Refining an antibody against a putative quinol monooxygenase

The target is a putative quinol monooxygenase from Phenylobacterium sp., or possibly one domain of it: MAVIGLAVLLPSAEGRDAVMKALRDAVPKFHAEAGCELYALHESGDEIVIIEKFTDTASLDLHASGEALKAMRRAMKGLVEVKRSEVLNPLPIGGDAGVL

The starting binder is an antibody Fv with a heavy and a light chain: VH: DVQLQESGPSLVKPSQTLSLTCSVTGDPEKVTAWSWIRKFPGNRLEYMGYVSEYSSALYNPSLKSRISITRDTSKNQYYLDLNSVTTEDTATYYCANLNLDYWGQGTLVTVSA VL: DIVLTQSPATLSVTPGNSVSLSCRASQSVSNHLHWYQQKSHESPRLLIKFASQLESGIPSRFSGSGSGTDFTLSINSVETEDFGMYFCQQFNRFPFTFGGGTKLEIK

In silico complex, binder last:
Amino acid sequence: MAVIGLAVLLPSAEGRDAVMKALRDAVPKFHAEAGCELYALHESGDEIVIIEKFTDTASLDLHASGEALKAMRRAMKGLVEVKRSEVLNPLPIGGDAGVL
Amino acid sequence: DVQLQESGPSLVKPSQTLSLTCSVTGDPEKVTAWSWIRKFPGNRLEYMGYVSEYSSALYNPSLKSRISITRDTSKNQYYLDLNSVTTEDTATYYCANLNLDYWGQGTLVTVSA
Amino acid sequence: DIVLTQSPATLSVTPGNSVSLSCRASQSVSNHLHWYQQKSHESPRLLIKFASQLESGIPSRFSGSGSGTDFTLSINSVETEDFGMYFCQQFNRFPFTFGGGTKLEIK
Repeated sequence: MAVIGLAVLLPSAEGRDAVMKALRDAVPKFHAEAGCELYALHESGDEIVIIEKFTDTASLDLHASGEALKAMRRAMKGLVEVKRSEVLNPLPIGGDAGVL
Repeated sequence: DVQLQESGPSLVKPSQTLSLTCSVTGDPEKVTAWSWIRKFPGNRLEYMGYVSEYSSALYNPSLKSRISITRDTSKNQYYLDLNSVTTEDTATYYCANLNLDYWGQGTLVTVSA
Repeated sequence: DIVLTQSPATLSVTPGNSVSLSCRASQSVSNHLHWYQQKSHESPRLLIKFASQLESGIPSRFSGSGSGTDFTLSINSVETEDFGMYFCQQFNRFPFTFGGGTKLEIK
């Protein structure tokens, strides 16, 4: 069963460029990870909103324990506040349009 | 760095439960998911399953009704219980992180009458 | 389950020569395959990750190639400390599985 993740990041004004660089470096590596079906960046005001989809729990757990994520967190250390970081349970309504 | 060490009995009788402990030292907060792997005589390796800090344990379907992997984070210990063992469960048992780049030294468990 | 078939089962080599070890998957695993070395009475040691990425601290004489179903571990100029077992492992789909191993031994 697919696993959906949500992360909301708030970079500092001075750190925003470095956070975006860290994301640009890391996101293609996340896309190459086993079971990564979606890792998509969005902006909402000053926040960066990330929507993630993984094939199963094992794929999410591999991502969460992986070197690419560790490297990204090191590059962002001190430059970003994590506002939310959650795994979501889908509530599919309306067929294909109701699922990620 | 992270160090892992398995402990538990080296001999278990058929039909009993095999219970092993993985003790983690060094920097245990570096790793969020912990696995058990076993190596049979004849060098066949089997991934048994894992437990993570945030999700339920996930088990190899071949072991699903017999296996339990649990944790006690206050002690930095992770446990394997394998129920109803037979001589075919004789193996060297390893704990490791989910990415399998940190391994314990392994412990041989013999199942014999 | 994804079956990994390693060949040959045993490979005899004179130190200084180069060798290649094969791992074939029963279905595509993309590049989601690791290689491990295991010497007698030791734990497995990660050598190559994601089919071709050399793990930190592993000598450059080790290399990996392939994707999909066919993978190769190469050892250029084998040294005496390289003898032992070699395993491939897929992490593309749970349950994760290992190959049957190749024993590298002195000729």

The antibody sits on a helical stretch that includes the target's Ala58, Asp61, Leu62 and Ser65, and on the neighboring Ala32, Glu33 and Ala34. Antibody residues are marked heavy or light and numbered sequentially along each chain; all others belong to the target. Structures and outcomes alike are computed, with nothing measured. Each round tests a variant against the reference, the best design so far.

Round 1 pairs heavy S52H with heavy N99W. Heavy Ser52, in CDR-H2, grazes Asp61, and heavy Asn99, in CDR-H3, hydrogen-bonds to the backbone of Ser65. Predicted affinity is lower than the reference's. The variant has no reliable placement on the target, so either larger side chain could be responsible.

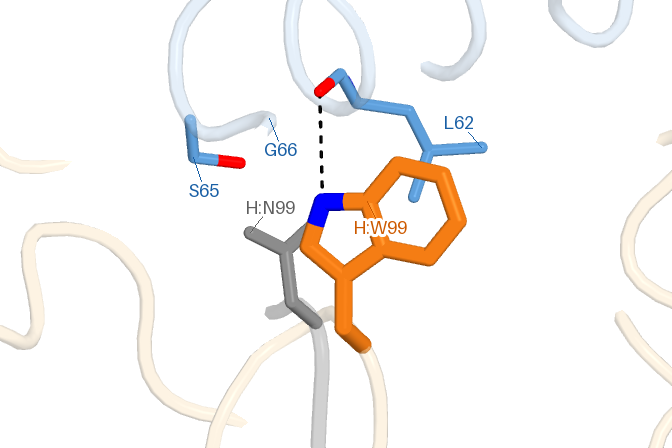
Heavy N99W near the target's Leu62, Ser65 and Gly66, with the old side chain gray, the new one orange and target residues blue, as in every close-up. The close-ups each come from a single predicted structure, whose polar contacts are dashed; the text follows the consensus of the predictions, so the two can differ.

Round 2 tries light F91A in CDR-L3, where the phenylalanine rests against Ala34 and Leu62. All told, the variant is predicted to bind more weakly. No dependable pose emerges, probably because a methyl group cannot fill the space the ring occupied between these nonpolar residues.

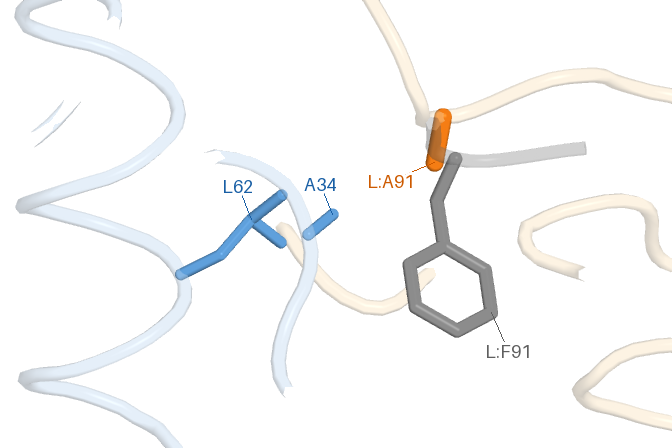
Light F91A beside the target's Ala34 and Leu62.

Round 3 makes heavy V31W in CDR-H1, where the valine has no consistent contact. With this substitution, the binder is expected to hold the target more tightly, and the variant becomes the reference. The tryptophan only brushes Lys70. Its longer reach may help, though so light a touch explains little.

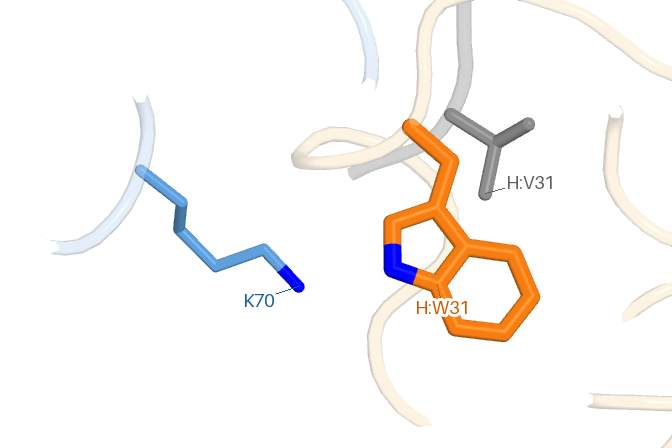
Heavy V31W near the target's Lys70.

Round 4 moves next door with heavy T32D. The threonine, hydrogen-bonded to Ser65 at the start, now only skims Ala64 and Ser65. Predicted affinity goes up, and the substitution joins the reference. The aspartate forms a salt bridge with Lys70, and heavy Trp31 now lies against Arg73. Pairing opposite charges plausibly anchors the loop where the tryptophan can meet the arginine.

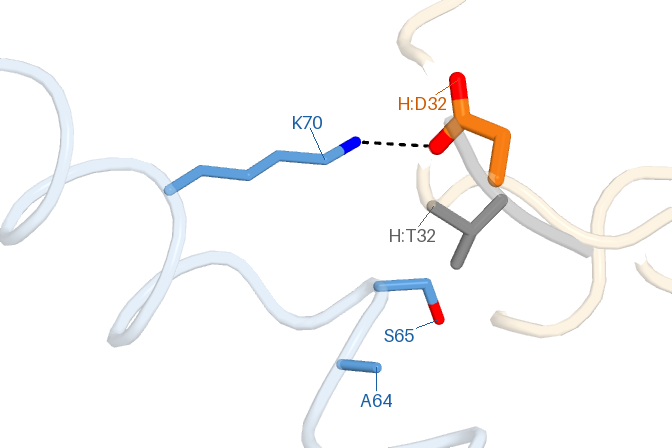
Heavy T32D with the target's Ala64, Ser65 and Lys70.

Round 5 combines heavy N99L and light F96K. Heavy Asn99 hydrogen-bonds to both the backbone and side chain of Ser65, while light Phe96, in CDR-L3, leans on Leu62. Modelled binding declines sharply, with no convincing pose. Leucine's side chain cannot form hydrogen bonds, and lysine brings a charge to a greasy contact; either could be costly.

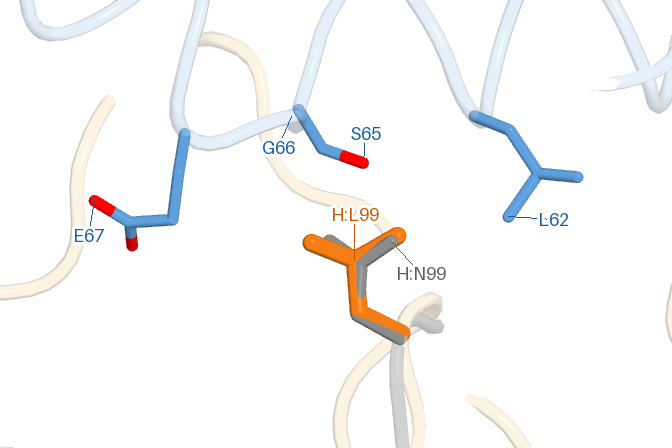
Heavy N99L near the target's Leu62, Ser65, Gly66 and Glu67.

Round 6 tests heavy S55E, replacing a CDR-H2 serine that hydrogen-bonds to Asp61. Computed affinity is lower. The glutamate finds no lasting partner, heavy Tyr54 leaves Ala64, and heavy Asn99 loses a hydrogen bond to Ser65. Repulsion between the new carboxylate and Asp61 is a likely cause.

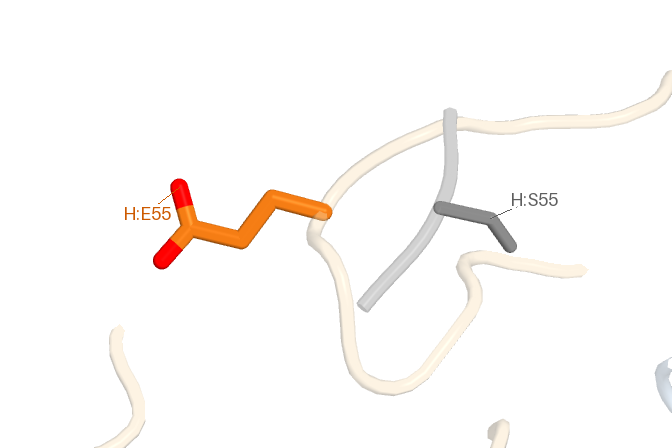
Heavy S55E, with no target residue close enough to be drawn.

Round 7 tries heavy W31F, exchanging the tryptophan that lies against Arg73. The variant is predicted to bind more weakly. Phenylalanine merely grazes Lys70, heavy Glu29 loses its contact with that lysine, and heavy Asn99 gives up a bond to Ser65. New contacts, from the heavy Lys30 backbone to Lys70 and from heavy Asp32 to Ser65, apparently do not compensate. A single ring may be too small to engage Arg73.

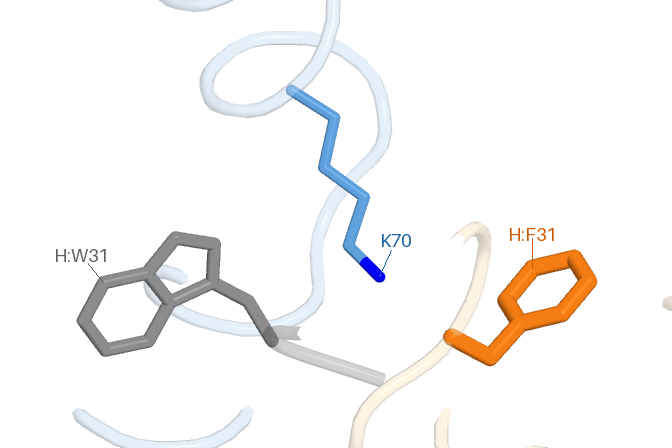
Heavy W31F near the target's Lys70.

Round 8 makes heavy Y50V in CDR-H2. The tyrosine covers Ala58 and Asp61 and hydrogen-bonds to the latter. The binder is expected to hold the target far more loosely, and it has no trustworthy pose. Valine offers neither a broad ring nor a hydroxyl, so it probably forfeits both roles.

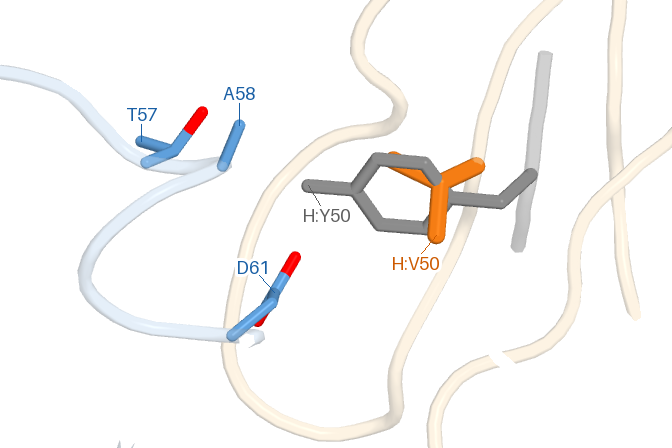
Heavy Y50V with the target's Thr57, Ala58 and Asp61.

Round 9 introduces heavy L98Y, where the CDR-H3 leucine nestles against Asp61 and Leu62. Predicted affinity drops steeply. With no settled pose to inspect, the best guess is that a long, rigid ring overcrowds a space that suits leucine.

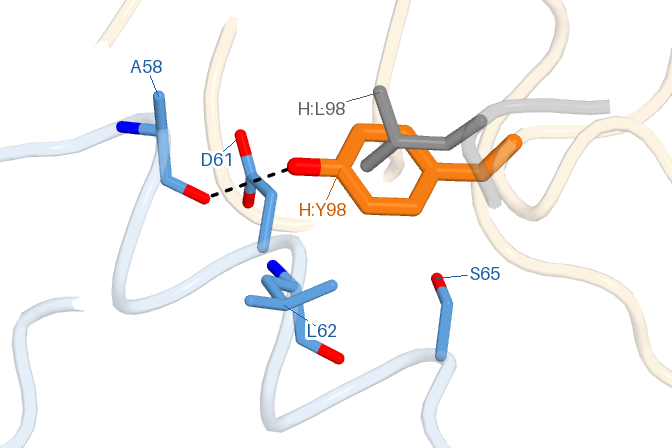
Heavy L98Y among the target's Ala58, Asp61, Leu62 and Ser65.

Round 10 pairs heavy N99H with light H32F. Heavy Asn99 bonds to Ser65, while light His32, in CDR-L1, touches Glu33 and Ala34 and hydrogen-bonds to the backbones of Ala32 and Ala34. Modelled binding improves, and both substitutions enter the reference. Heavy His99 keeps the Ser65 bonds, adds one to the Leu62 backbone and packs against both residues. Light Phe32 trades hydrogen bonds for contact across Ala32, Glu33 and Ala34, and heavy Tyr54 slips off Ala64. A polar ring seems suited to the helix and a nonpolar one to the alanines, but their contributions cannot be separated.

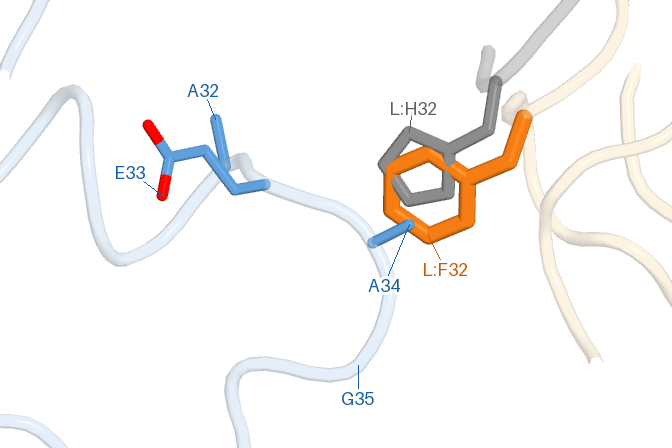
Light H32F beside the target's Ala32, Glu33, Ala34 and Gly35.

Round 11 combines heavy K30I and light F94Y. Heavy Lys30 has no regular partner, and light Phe94, in CDR-L3, rests on Ala58. Predicted affinity is similar, so the reference stays. The isoleucine also goes unpartnered, the tyrosine keeps the Ala58 contact, and heavy Tyr54 returns to Ala64. The added hydroxyl seems to contribute little.

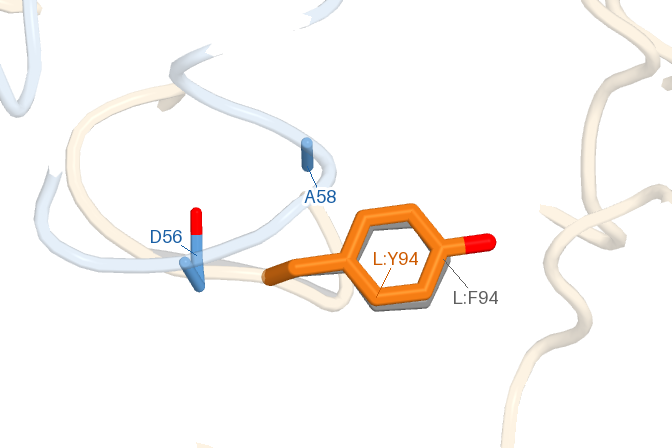
Light F94Y near the target's Asp56 and Ala58.

Round 12 tries heavy S52A, at a serine that by now makes no sustained contact. The variant is predicted to bind about the same and is not adopted. Alanine also stays clear of the target, suggesting that the hydroxyl is dispensable.

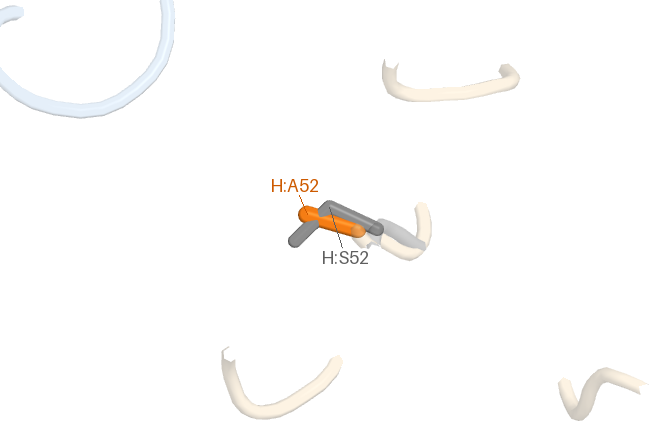
Heavy S52A, with no target residue near enough to be shown.

Round 13 tests light F32M, replacing the ring that spans Ala32, Glu33 and Ala34. The binder is expected to hold the target more loosely. Methionine reaches only Ala34, and light Phe91 loses its own contact there. A flat ring probably covers this patch, and supports its neighbor, better than a flexible chain.

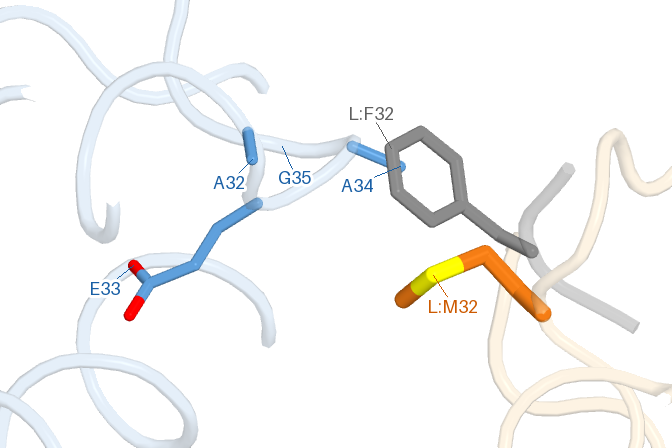
Light F32M beside the target's Ala32, Glu33, Ala34 and Gly35.

Round 14 makes heavy E29D, shortening a CDR-H1 side chain that lies against Lys70. Computed affinity holds steady, and the reference is unchanged. Aspartate keeps that contact, while heavy Tyr54 again meets Ala64. Either acid appears adequate beside the lysine.

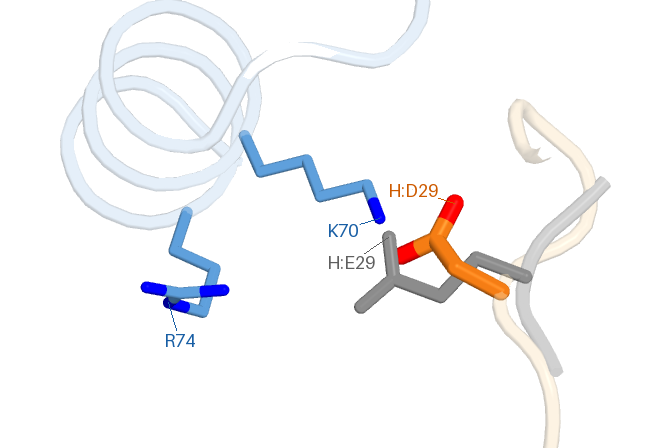
Heavy E29D near the target's Lys70 and Arg74.

Round 15 introduces heavy W31Y, again at the tryptophan on Arg73. Modelled binding declines. Tyrosine just skims Lys70, and heavy Glu29 loses its hold there. Heavy Asp32 gains contact with Ser65, and heavy Ser52 and heavy Tyr54 hydrogen-bond to Asp61 and the Ala64 backbone, yet this is evidently not enough. As with phenylalanine, the missing Arg73 contact points to the value of tryptophan's larger surface.

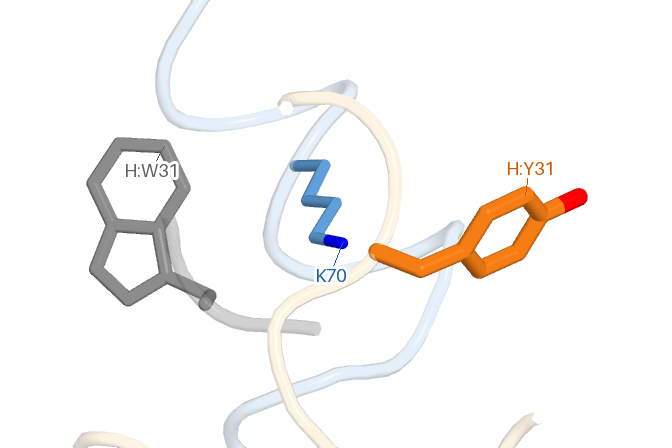
Heavy W31Y near the target's Lys70.

Round 16 pairs heavy D32E with heavy Y50Q. Heavy Asp32 forms the salt bridge to Lys70, and heavy Tyr50 covers Ala58 and Asp61 while bonding to the latter. Predicted affinity is lower. The salt bridge and hydrogen bond both survive, and heavy Tyr54 and heavy Leu58 pick up Ala64 and Thr57, but glutamine lacks the ring's packing. That loss is the likelier cause, although the longer acid may share the blame.

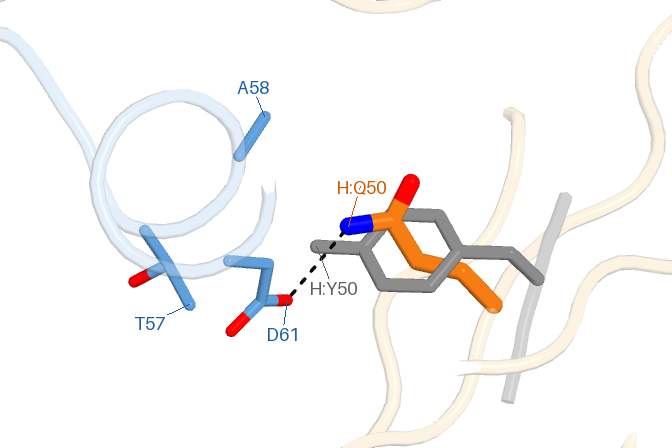
Heavy Y50Q with the target's Thr57, Ala58 and Asp61.

Round 17 combines heavy W31V and heavy L98P, changing the residue on Arg73 and the one against Asp61 and Leu62. The variant is predicted to bind far more weakly and has no credible pose. Valine undoes an earlier gain, and proline may distort CDR-H3, but their shares are unknown.

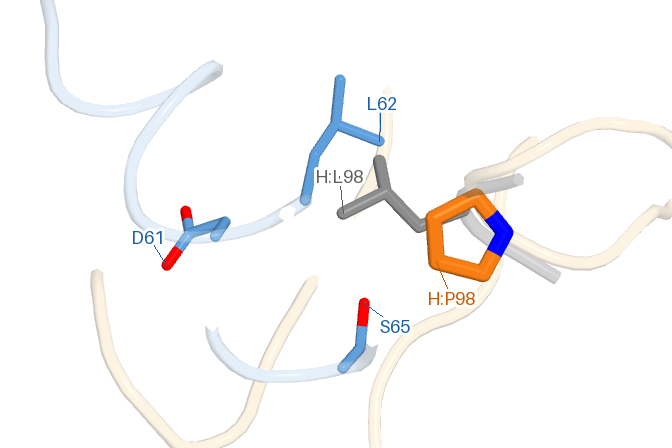
Heavy L98P near the target's Asp61, Leu62 and Ser65.

Round 18 tries heavy Y50R with light F32L, replacing the rings on Ala58 and Asp61 and on Ala32 through Ala34. The binder is expected to hold the target much more loosely, and no reliable pose is found. Arginine could in principle pair with Asp61, but losing aromatic packing at either site may outweigh that.

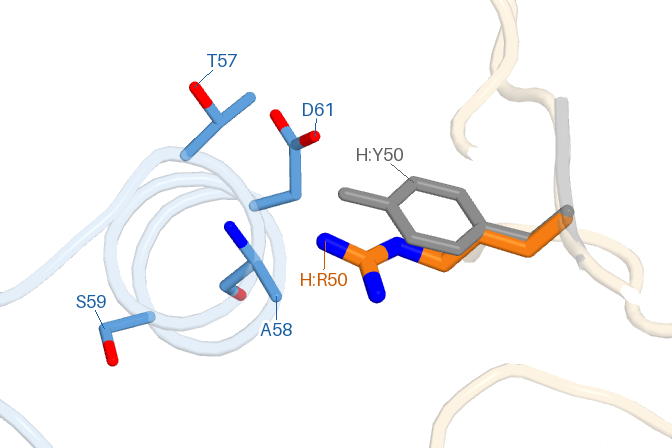
Heavy Y50R near the target's Thr57, Ala58, Ser59 and Asp61.

The best design is the round 10 reference, carrying heavy V31W, T32D and N99H and light H32F. It is predicted to bind far better than the start, with moderate confidence in the modelled interface.

Its sequence is: VH: DVQLQESGPSLVKPSQTLSLTCSVTGDPEKWDAWSWIRKFPGNRLEYMGYVSEYSSALYNPSLKSRISITRDTSKNQYYLDLNSVTTEDTATYYCANLHLDYWGQGTLVTVSA VL: DIVLTQSPATLSVTPGNSVSLSCRASQSVSNFLHWYQQKSHESPRLLIKFASQLESGIPSRFSGSGSGTDFTLSINSVETEDFGMYFCQQFNRFPFTFGGGTKLEIK

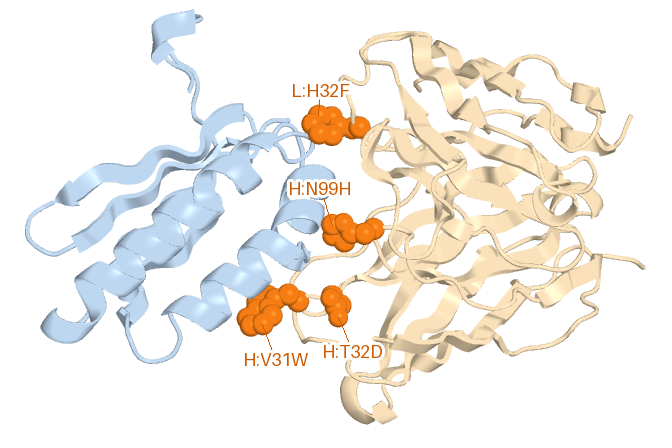
The final complex, with the target pale blue, the binder pale orange and the side chains that differ from the start as orange spheres.

Against this target, the predictions favor a snug, largely aromatic cover over Ala58, Asp61 and Leu62. Heavy Tyr50 supplies both a ring and a hydrogen bond, heavy Leu98 a medium-sized nonpolar side chain, and heavy Leu58, light Phe94 and light Phe96 further packing. The patch around Ala34 favors phenylalanine at light 32 and light 91. Ser65 appears to suit a hydrogen-bonding ring such as histidine at heavy 99, though that was tested only in a pair. The basic edge favors aspartate at heavy 32 for Lys70 and tryptophan at heavy 31 for Arg73.

The predictions argue against smaller residues at heavy 31 or light 91, giving up the rings at heavy 50 or light 32, tyrosine at heavy 98, and an acid at heavy 55 near Asp61. On weaker, paired evidence, they also discourage proline at heavy 98, lysine at light 96, and leucine or tryptophan at heavy 99. Heavy 29, 30 and 52 and light 94 tolerate some changes, with no predicted gain.